This site poses a problem of mixed chemistry. Acidic loops sit beside strands that carry arginines, nonpolar side chains and backbone groups available for hydrogen bonding, so a binder has to accommodate both signs of charge within a short distance. The target is a protease inhibitor I42 family protein from a Candidatus Methanomethylophilaceae archaeon, and the binder is an antibody Fv.

Target: MTDGEKPKGIQELNAVLGSAYELSLESNPSTGYDWSIRCDDGLTVESEFNTDSELCGAPGVRKFRISAEEAGTYAFTAEYKRPWENCEPLETVALRITFS

Starting Fv: VH: QVQLVQSGAEVKKPGSSVKVSCKASGGSFSYSALSWVRQAPGQGLEWMGWIRPLIDATNYAQKFQGRVIITADESSNTAYMELNSLKSEDTAVYYCAKDPEQEYDPASGTNTGGPVIWGQGTMVTVSS VL: DIVLTQTPLSLPVSLGDQASISCRSSQSLVTSKGVTRLHWYLQKPGQSPKLLIYKVSNRASGVPDRFSGSGSGTDFTLKISRVEAEDLGVYFCSQTHGNRRYTFGAGTKLELK

A model of the two together, with the target as the first chain:
Amino acid sequence: MTDGEKPKGIQELNAVLGSAYELSLESNPSTGYDWSIRCDDGLTVESEFNTDSELCGAPGVRKFRISAEEAGTYAFTAEYKRPWENCEPLETVALRITFS
Amino acid sequence: QVQLVQSGAEVKKPGSSVKVSCKASGGSFSYSALSWVRQAPGQGLEWMGWIRPLIDATNYAQKFQGRVIITADESSNTAYMELNSLKSEDTAVYYCAKDPEQEYDPASGTNTGGPVIWGQGTMVTVSS
Amino acid sequence: DIVLTQTPLSLPVSLGDQASISCRSSQSLVTSKGVTRLHWYLQKPGQSPKLLIYKVSNRASGVPDRFSGSGSGTDFTLKISRVEAEDLGVYFCSQTHGNRRYTFGAGTKLELK
């Protein structure tokens, strides 16, 4: 997600069916934190992680590509947390994506 | 493992309304559709509509459009189905059912999901 | 709305028989990603429906290997290789195509002769 802001509410957006919506989120895996995704079953989610550092676990950007099987409105949630901890996430991104 | 527990049986008069609740416990509530499905005695299953609680989106079967209202309260992990202008033909068992949520792990690139989970059903009897 | 037509509506069997149930859709259930959201449920007397097969051919957790699903486009089949007493009940196909308006087939009652 190139929007370096940390959105807290549900963001509404429109996307083109047949194309992927791209979401870039900052990530620092050395801290044990990463993005945990929960979404509607009709979405296809892929990601890659990019960093300028050659060091293992260096901070970078996780780029998500989100596409839909059919036209419609879908829920997508990403939570920035340590998967082994039972606590509130540091950040949450929640999207209401309409593919048309 | 998510479990869905529904409110108890109701006896209603024609022309009245009923509101059935469905509480999710033991797992997440908000991230996938929750449907209401009914079954009249000796009949098949009839989908009434769904709600996606996180985004507050609904979709209703055409037969029930204008008579059914499906809502959700995320703070209590509870969905509701209200059916108005009841008729004897509305006598049925009403089920809630929750679609699986997709979990995507970016580190492994893998997706996981669960089964559809059904509530125990709520008998609604409409009689004069 | 997508109409699902199940045949037969009643299927009398003896224990140990093979059983085959058909579900035909009024329109193709193939999505742009090649996924088909056609599901099978079993409802035993006095119980809620339980998922057997999802997305045509995937067995739900705990479902025995004797259950299999197949098909594509508009024609789908549930097979039971050897019917056991616990398999008796009503089988429904269901579609969640496009995450819009879901529908069910009318059901097939699997019962003893």

Every structure here, like every gain, loss or tie, is a computational estimate rather than a measurement. Numbering is sequential along each chain. Binder residues are marked VH or VL, and unmarked residues are the target's. Each variant is built on and compared with the incumbent, the best design so far.

## Variant 1: VH 55 and VL 32

The predicted outcome of VH isoleucine 55 to arginine with VL serine 32 to arginine is a large loss of binding. In the incumbent, VH Ile55 in CDR-H2 rests against Ala75 and Arg96, while VL Ser32 grazes Ala68 and Glu69. Repulsion from Arg96 is plausible, but the variant has no reliable pose to check.

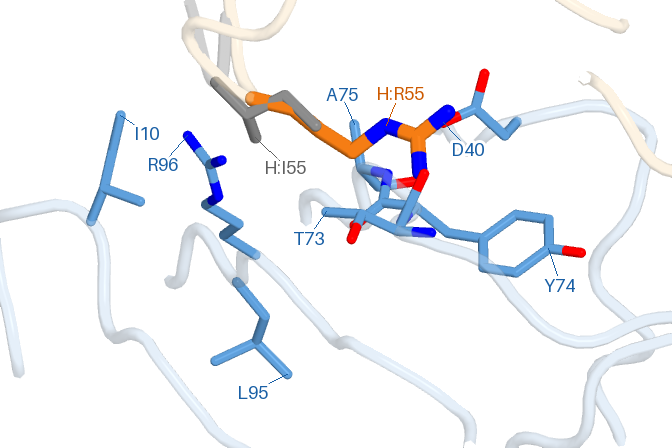
VH isoleucine 55 to arginine, overlaid on the earlier pose near Ala75 and Arg96, with the old side chain gray, the new one orange and target residues blue. Here and below, any dashes link polar atoms that lie close in one sampled model; the text goes by what most predictions agree on, which may be fewer bonds.

## Variant 2: VH 55 and VL 37

The computed binding call for VH isoleucine 55 to leucine with VL arginine 37 to lysine is a loss. VL Arg37 in CDR-L1 forms salt bridges with Asp41 and Glu69. Lysine keeps the charge but lacks the broad guanidinium group, and leucine branches differently from isoleucine. Either could spoil the fit, though the new contacts are uncertain.

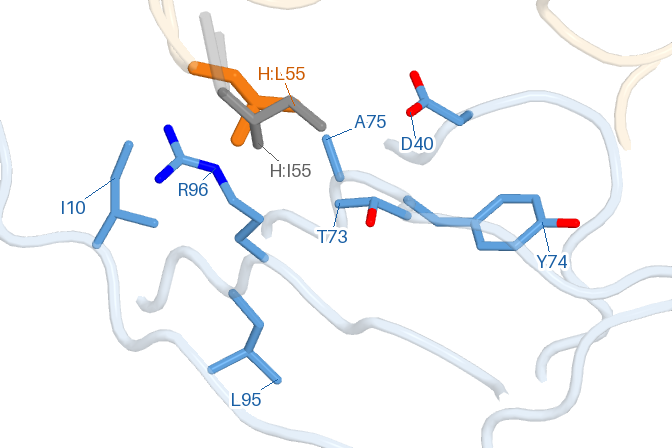
VH isoleucine 55 to leucine, with Thr73, Ala75 and Arg96.

## Variant 3: VH 104 and VL 37

For VH tyrosine 104 to aspartate with VL arginine 37 to asparagine, predicted affinity declines sharply. VH Tyr104 in CDR-H3 lies against Ile37, Val45, Glu46, Ser47 and Phe64, hydrogen-bonds to Ser47 and pairs its backbone with Ile37. No dependable pose emerges, perhaps because both the aromatic packing and the VL salt bridges are forfeited.

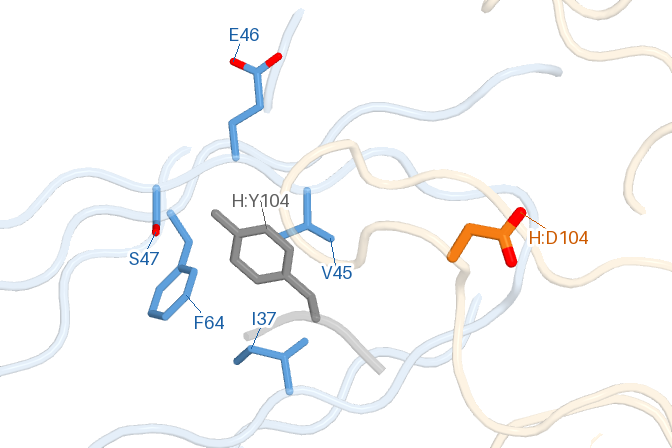
VH tyrosine 104 to aspartate, overlaid on the earlier pose beside Ile37, Ser47 and Phe64.

## Variant 4: VH 31 and VH 32

With VH tyrosine 31 to lysine and VH serine 32 to arginine, modelled affinity seems far lower than the incumbent's. VH Tyr31 in CDR-H1 leans on Arg38 and Thr77, and VH Ser32 has no lasting contact. Added positive charge near Arg38 may be unfavorable, but the variant cannot be placed with confidence.

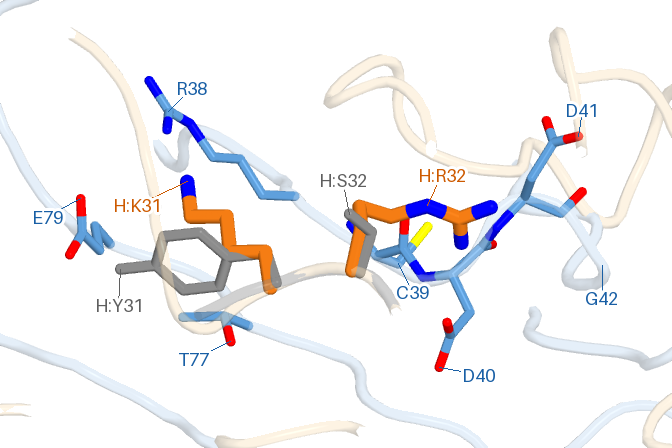
VH tyrosine 31 to lysine and VH serine 32 to arginine, overlaid on the earlier pose near Arg38 and Thr77.

## Variant 5: VH 31 and VH 52

The expected outcome of VH tyrosine 31 to arginine with VH arginine 52 to glutamate is no real change in binding. The pose shifts, and VH Arg31 pairs with Glu79 while sitting near the like charges of Arg38 and Lys81. VH 52 trades its Asp40 salt bridge for an acid facing an acid, but VL Arg100 picks up Asp40. These effects may cancel, and the starting design remains the incumbent.

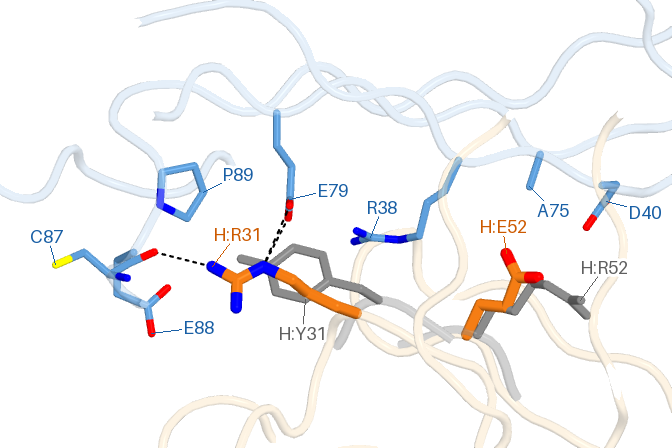
VH tyrosine 31 to arginine and VH arginine 52 to glutamate near Arg38, Asp40 and Glu79, with the old binder overlaid on the new pose.

## Variant 6: VH 100 and VH 104

The binding call for VH proline 100 to valine with VH tyrosine 104 to asparagine is a large predicted loss. VH Pro100 only brushes Asp41, though its rigidity may help shape CDR-H3. Asparagine can hydrogen-bond but cannot cover the surface that VH Tyr104 does. Without a trustworthy pose, both explanations stay open.

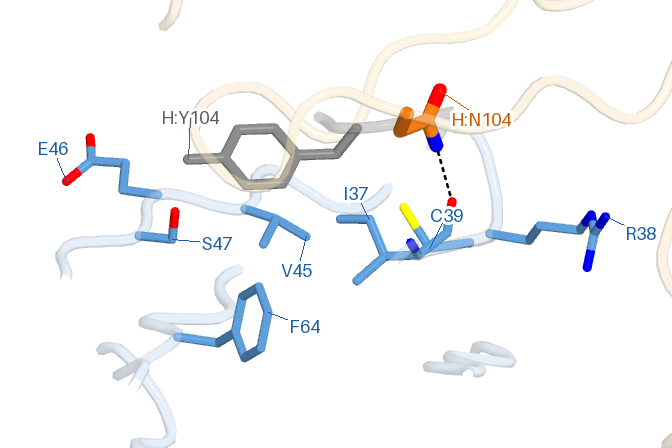
VH tyrosine 104 to asparagine, with Ile37, Val45 and Phe64.

## Variant 7: VH 52 and VH 107

For VH arginine 52 to lysine with VH alanine 107 to arginine, computed affinity improves greatly. VH Lys52 keeps the Asp40 salt bridge and adds a hydrogen bond to the Thr73 backbone. VH 107, previously without a stable contact, now forms a salt bridge with Asp34 and bonds to the Gly32 backbone.

Elsewhere, VH Leu54 settles against Ala75 and the VL Gly98 backbone bonds to Glu70. The wider polar network probably helps, although neither edit can be credited separately. Both carry forward in the new incumbent.

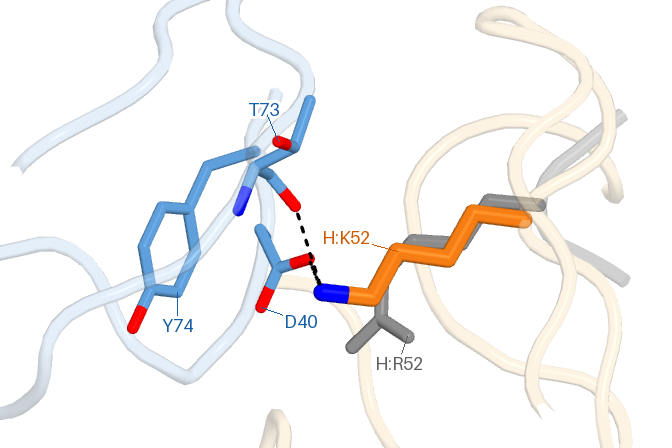
VH arginine 52 to lysine, with Asp40, Thr73 and Tyr74.

## Variant 8: VH 104 and VL 37

With VH tyrosine 104 to histidine and VL arginine 37 to glycine, predicted affinity appears far below the incumbent's. Histidine offers the Ile37 and Phe64 patch a smaller, more polar ring, and glycine offers Asp41 and Glu69 no side chain. Either could be costly, but the bound arrangement is unresolved.

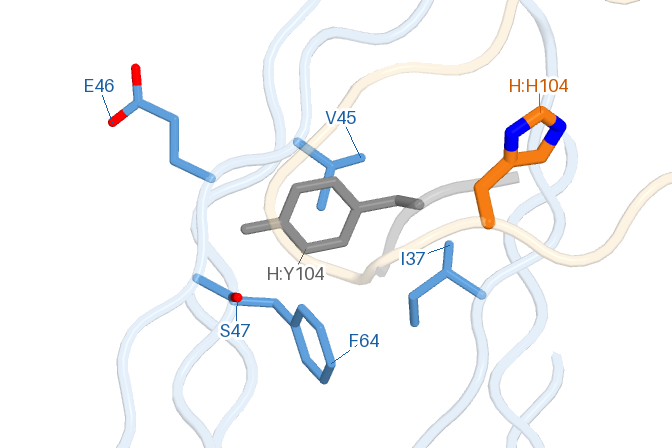
VH tyrosine 104 to histidine, with Ile37, Ser47 and Phe64.

## Variant 9: VH 104 and VH 111

The modelled outcome of VH tyrosine 104 to aspartate with VH asparagine 111 to methionine is a large loss of binding. The pose moves, VH Asp104 holds no stable contact, and VH Gln102 loses its backbone pairing with Cys39. VH 111, which had skimmed Val45, takes over that pairing and lies against Arg38. This apparently cannot make up for the tyrosine's contacts.

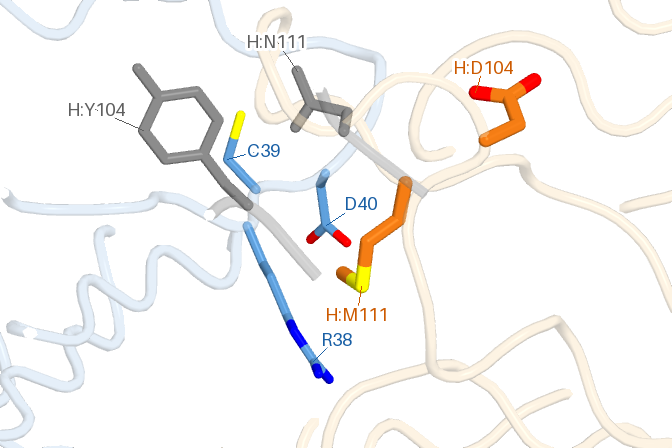
VH tyrosine 104 to aspartate and VH asparagine 111 to methionine, with Arg38, Cys39 and Asp40 and the old binder overlaid on the new pose.

## Variant 10: VH 57 and VL 32

The computed binding call for VH alanine 57 to valine with VL serine 32 to isoleucine is a gain. VH 57 goes from grazing Arg96 to resting on Thr73. VL Ser32 had bonded to the Glu69 backbone, whereas VL Ile32 pairs backbone to backbone with Glu69 and also reaches Leu17.

The added nonpolar contact seems to outweigh losing the VH Ser28 hydrogen bond to Arg38 and the VH Arg107 salt bridge to Asp34. Both edits join the incumbent.

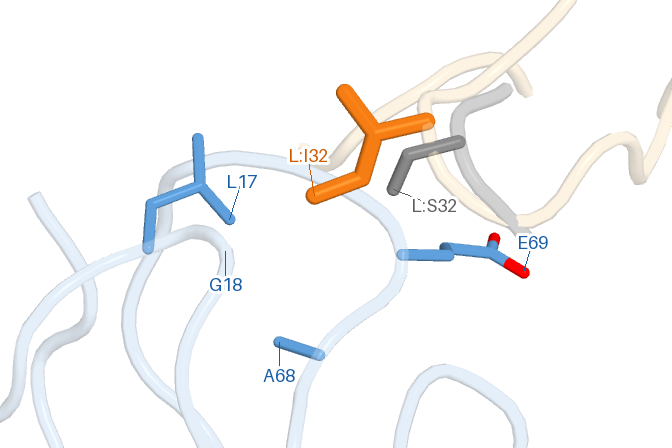
VL serine 32 to isoleucine, with Leu17, Ala68 and Glu69.

## Variant 11: VH 101 and VH 102

For VH glutamate 101 to tyrosine with VH glutamine 102 to asparagine, expected affinity declines steeply. VH Gln102 pairs with the Cys39 backbone and also bonds to those of Asp40 and Leu43, while the shorter asparagine here bonds only to Cys39. VH 101 loses its faint touch on Cys39, and VH Pro100 leaves Asp41, suggesting a poorly seated CDR-H3.

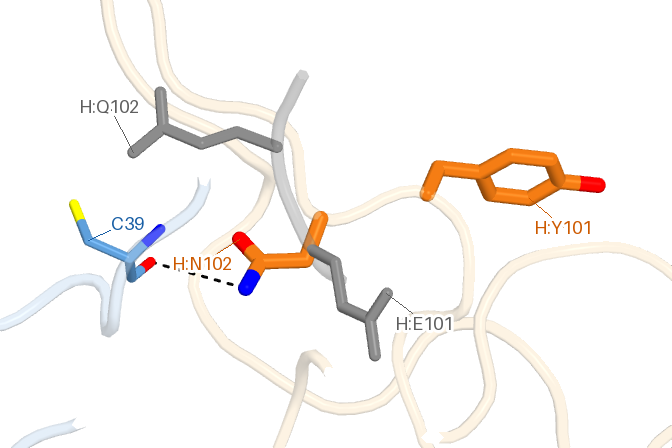
VH glutamate 101 to tyrosine and VH glutamine 102 to asparagine near Cys39, with the old binder overlaid on the new pose.

## Variant 12: VH 101 and VL 97

With VH glutamate 101 to tyrosine and VL histidine 97 to leucine, modelled affinity looks about the same as the incumbent's. VH Tyr101 merely skims Cys39 and Asp41. VL Leu97 in CDR-L3 sits more fully against Glu70 than histidine does, perhaps offsetting contacts lost by VH Tyr31 and VL Arg37. Neither edit is kept.

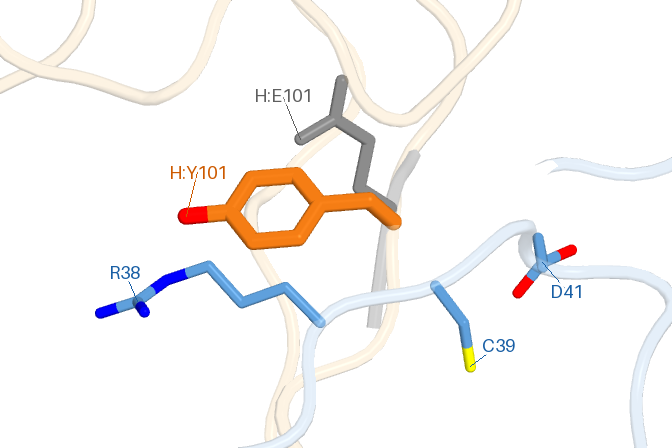
VH glutamate 101 to tyrosine, with Arg38, Cys39 and Asp41.

## Variant 13: VH 101 and VH 103

The predicted outcome of VH glutamate 101 to tyrosine with VH glutamate 103 to isoleucine is a large loss of binding. The VH Glu103 salt bridge to Arg38 disappears and the pose shifts, leaving VH Tyr101 against Arg38 and VH Ile103 scarcely reaching Ile37. Removing both acids plausibly deprives Arg38 of a countercharge.

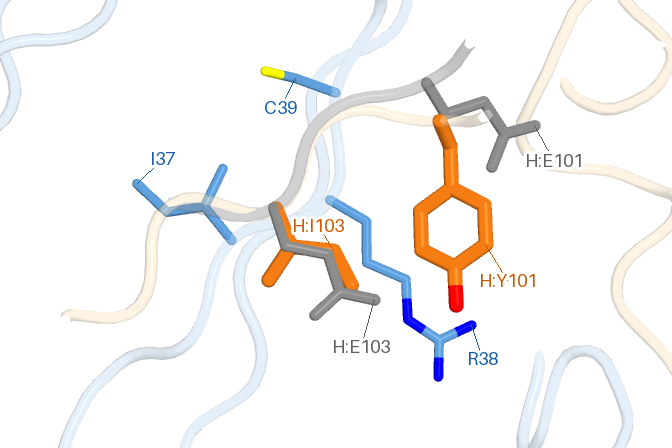
VH glutamate 101 to tyrosine and VH glutamate 103 to isoleucine, with Ile37, Arg38 and Cys39.

## Variant 14: VH 28 and VH 54

The binding call for VH serine 28 to threonine with VH leucine 54 to aspartate is a large computed loss. VH 28 only brushes Arg38 either way. VH Leu54 nestles against Ile10 and Ala75, which aspartate hardly engages. A carboxylate is expensive to desolvate beside nonpolar groups, so that edit is the likelier cause, though it is not tested alone.

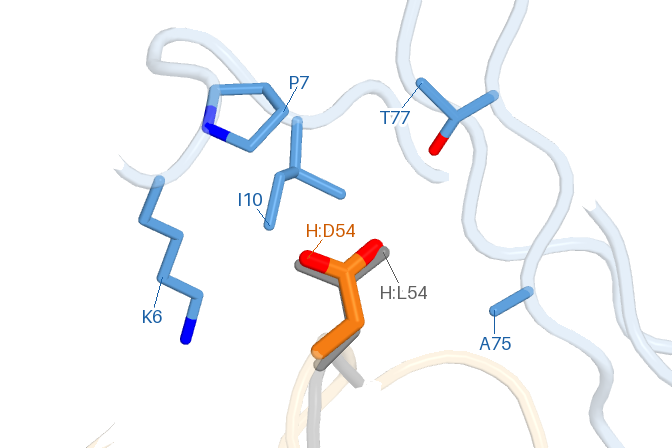
VH leucine 54 to aspartate, with Ile10, Ala75 and Thr77.

## Variant 15: VH 106 and VL 31

For VH proline 106 to histidine with VL threonine 31 to phenylalanine, predicted affinity declines. VH Pro106 fits against Trp35, Arg62 and Phe64, and histidine gives up the aromatic partners while gaining a hydrogen bond to Asp34. VL Phe31 engages Glu69 and Glu70 less than threonine does, and VL Ile32 loses its backbone pairing. The bulkier residues seem to fit less well.

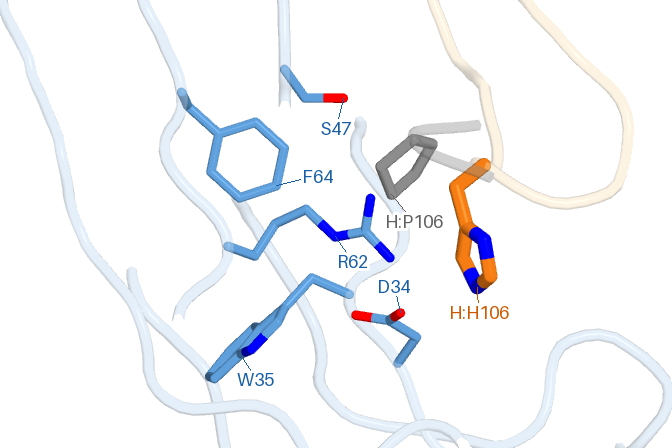
VH proline 106 to histidine, with Asp34, Trp35, Arg62 and Phe64.

## Variant 16: VH 102 and VH 103

With VH glutamine 102 to asparagine and VH glutamate 103 to isoleucine, computed affinity comes out higher than the incumbent's. VH Asn102 retains the backbone pairing with Cys39 and the bond to Leu43. VH Ile103 lies against Arg38 without the former salt bridge, and VH Asn111 gains packing and a hydrogen bond at Val45.

Each edit fares badly alongside VH Tyr101 in variants 11 and 13. Here VH Glu101 remains and pairs with Arg38, which may explain the difference. Both edits carry forward.

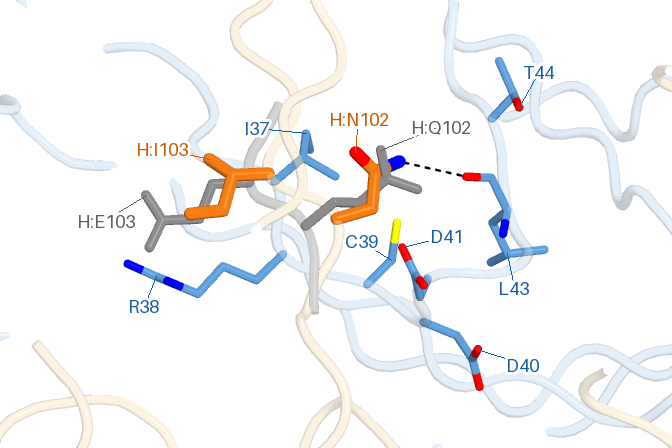
VH glutamine 102 to asparagine and VH glutamate 103 to isoleucine, with Arg38, Cys39 and Leu43.

## Variant 17: VH 101 and VL 99

The expected outcome of VH glutamate 101 to tyrosine with VL asparagine 99 to lysine is a large loss of binding. The edits replace the acid paired with Arg38 and the asparagine bonded to the Ala71 backbone. With isoleucine at VH 103, that acid may be harder to spare than in variant 12, but the pose is too uncertain to tell.

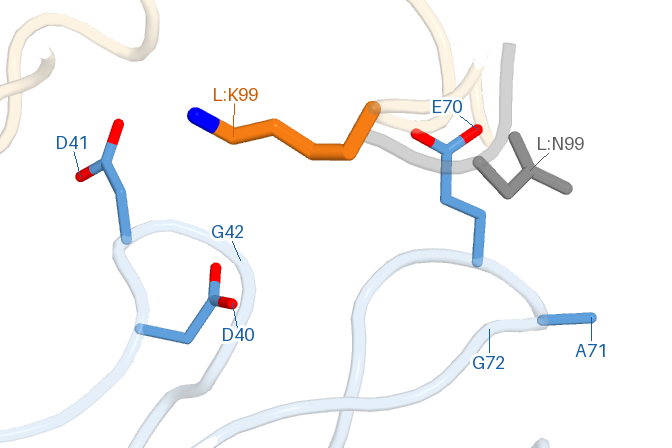
VL asparagine 99 to lysine, overlaid on the earlier pose near Asp41, Glu70 and Ala71.

## The resulting design

The best design overall is variant 16, predicted to bind far better than the start. It carries VH Lys52, VH Val57, VH Asn102, VH Ile103, VH Arg107 and VL Ile32.

Final Fv: VH: QVQLVQSGAEVKKPGSSVKVSCKASGGSFSYSALSWVRQAPGQGLEWMGWIKPLIDVTNYAQKFQGRVIITADESSNTAYMELNSLKSEDTAVYYCAKDPENIYDPRSGTNTGGPVIWGQGTMVTVSS VL: DIVLTQTPLSLPVSLGDQASISCRSSQSLVTIKGVTRLHWYLQKPGQSPKLLIYKVSNRASGVPDRFSGSGSGTDFTLKISRVEAEDLGVYFCSQTHGNRRYTFGAGTKLELK

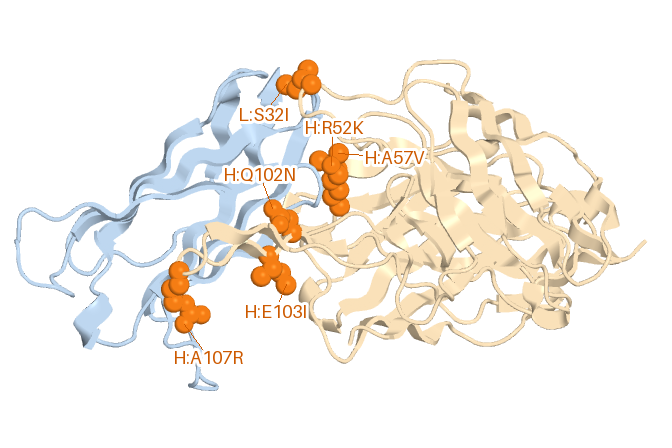
The whole final complex, with the target pale blue, the binder pale orange and side chains that differ from the start as orange spheres.

## What this target wants

The predictions favor a CDR-H3 that pairs with the target's backbone, through VH 102 at Cys39 and VH 104 at Ile37. Tyrosine at VH 104 supplies both broad packing and hydrogen bonding, and a compact proline at VH 106 suits Trp35 and Arg62.

They also favor locally matched charges: lysine at VH 52 for Asp40, arginine at VL 37 for Asp41 and Glu69, and an acid at VH 101 or VH 103 for Arg38. Aliphatic side chains suit VH 54 and VH 55 around Ile10 and Ala75, and VL 32 beside Leu17.

Because the edits all come in pairs, these preferences are inferences. With that caution, the predictions argue against shrinking VH Tyr104, replacing VL Arg37, putting charge at VH 54 or VH 55, or removing both of the acids that face Arg38.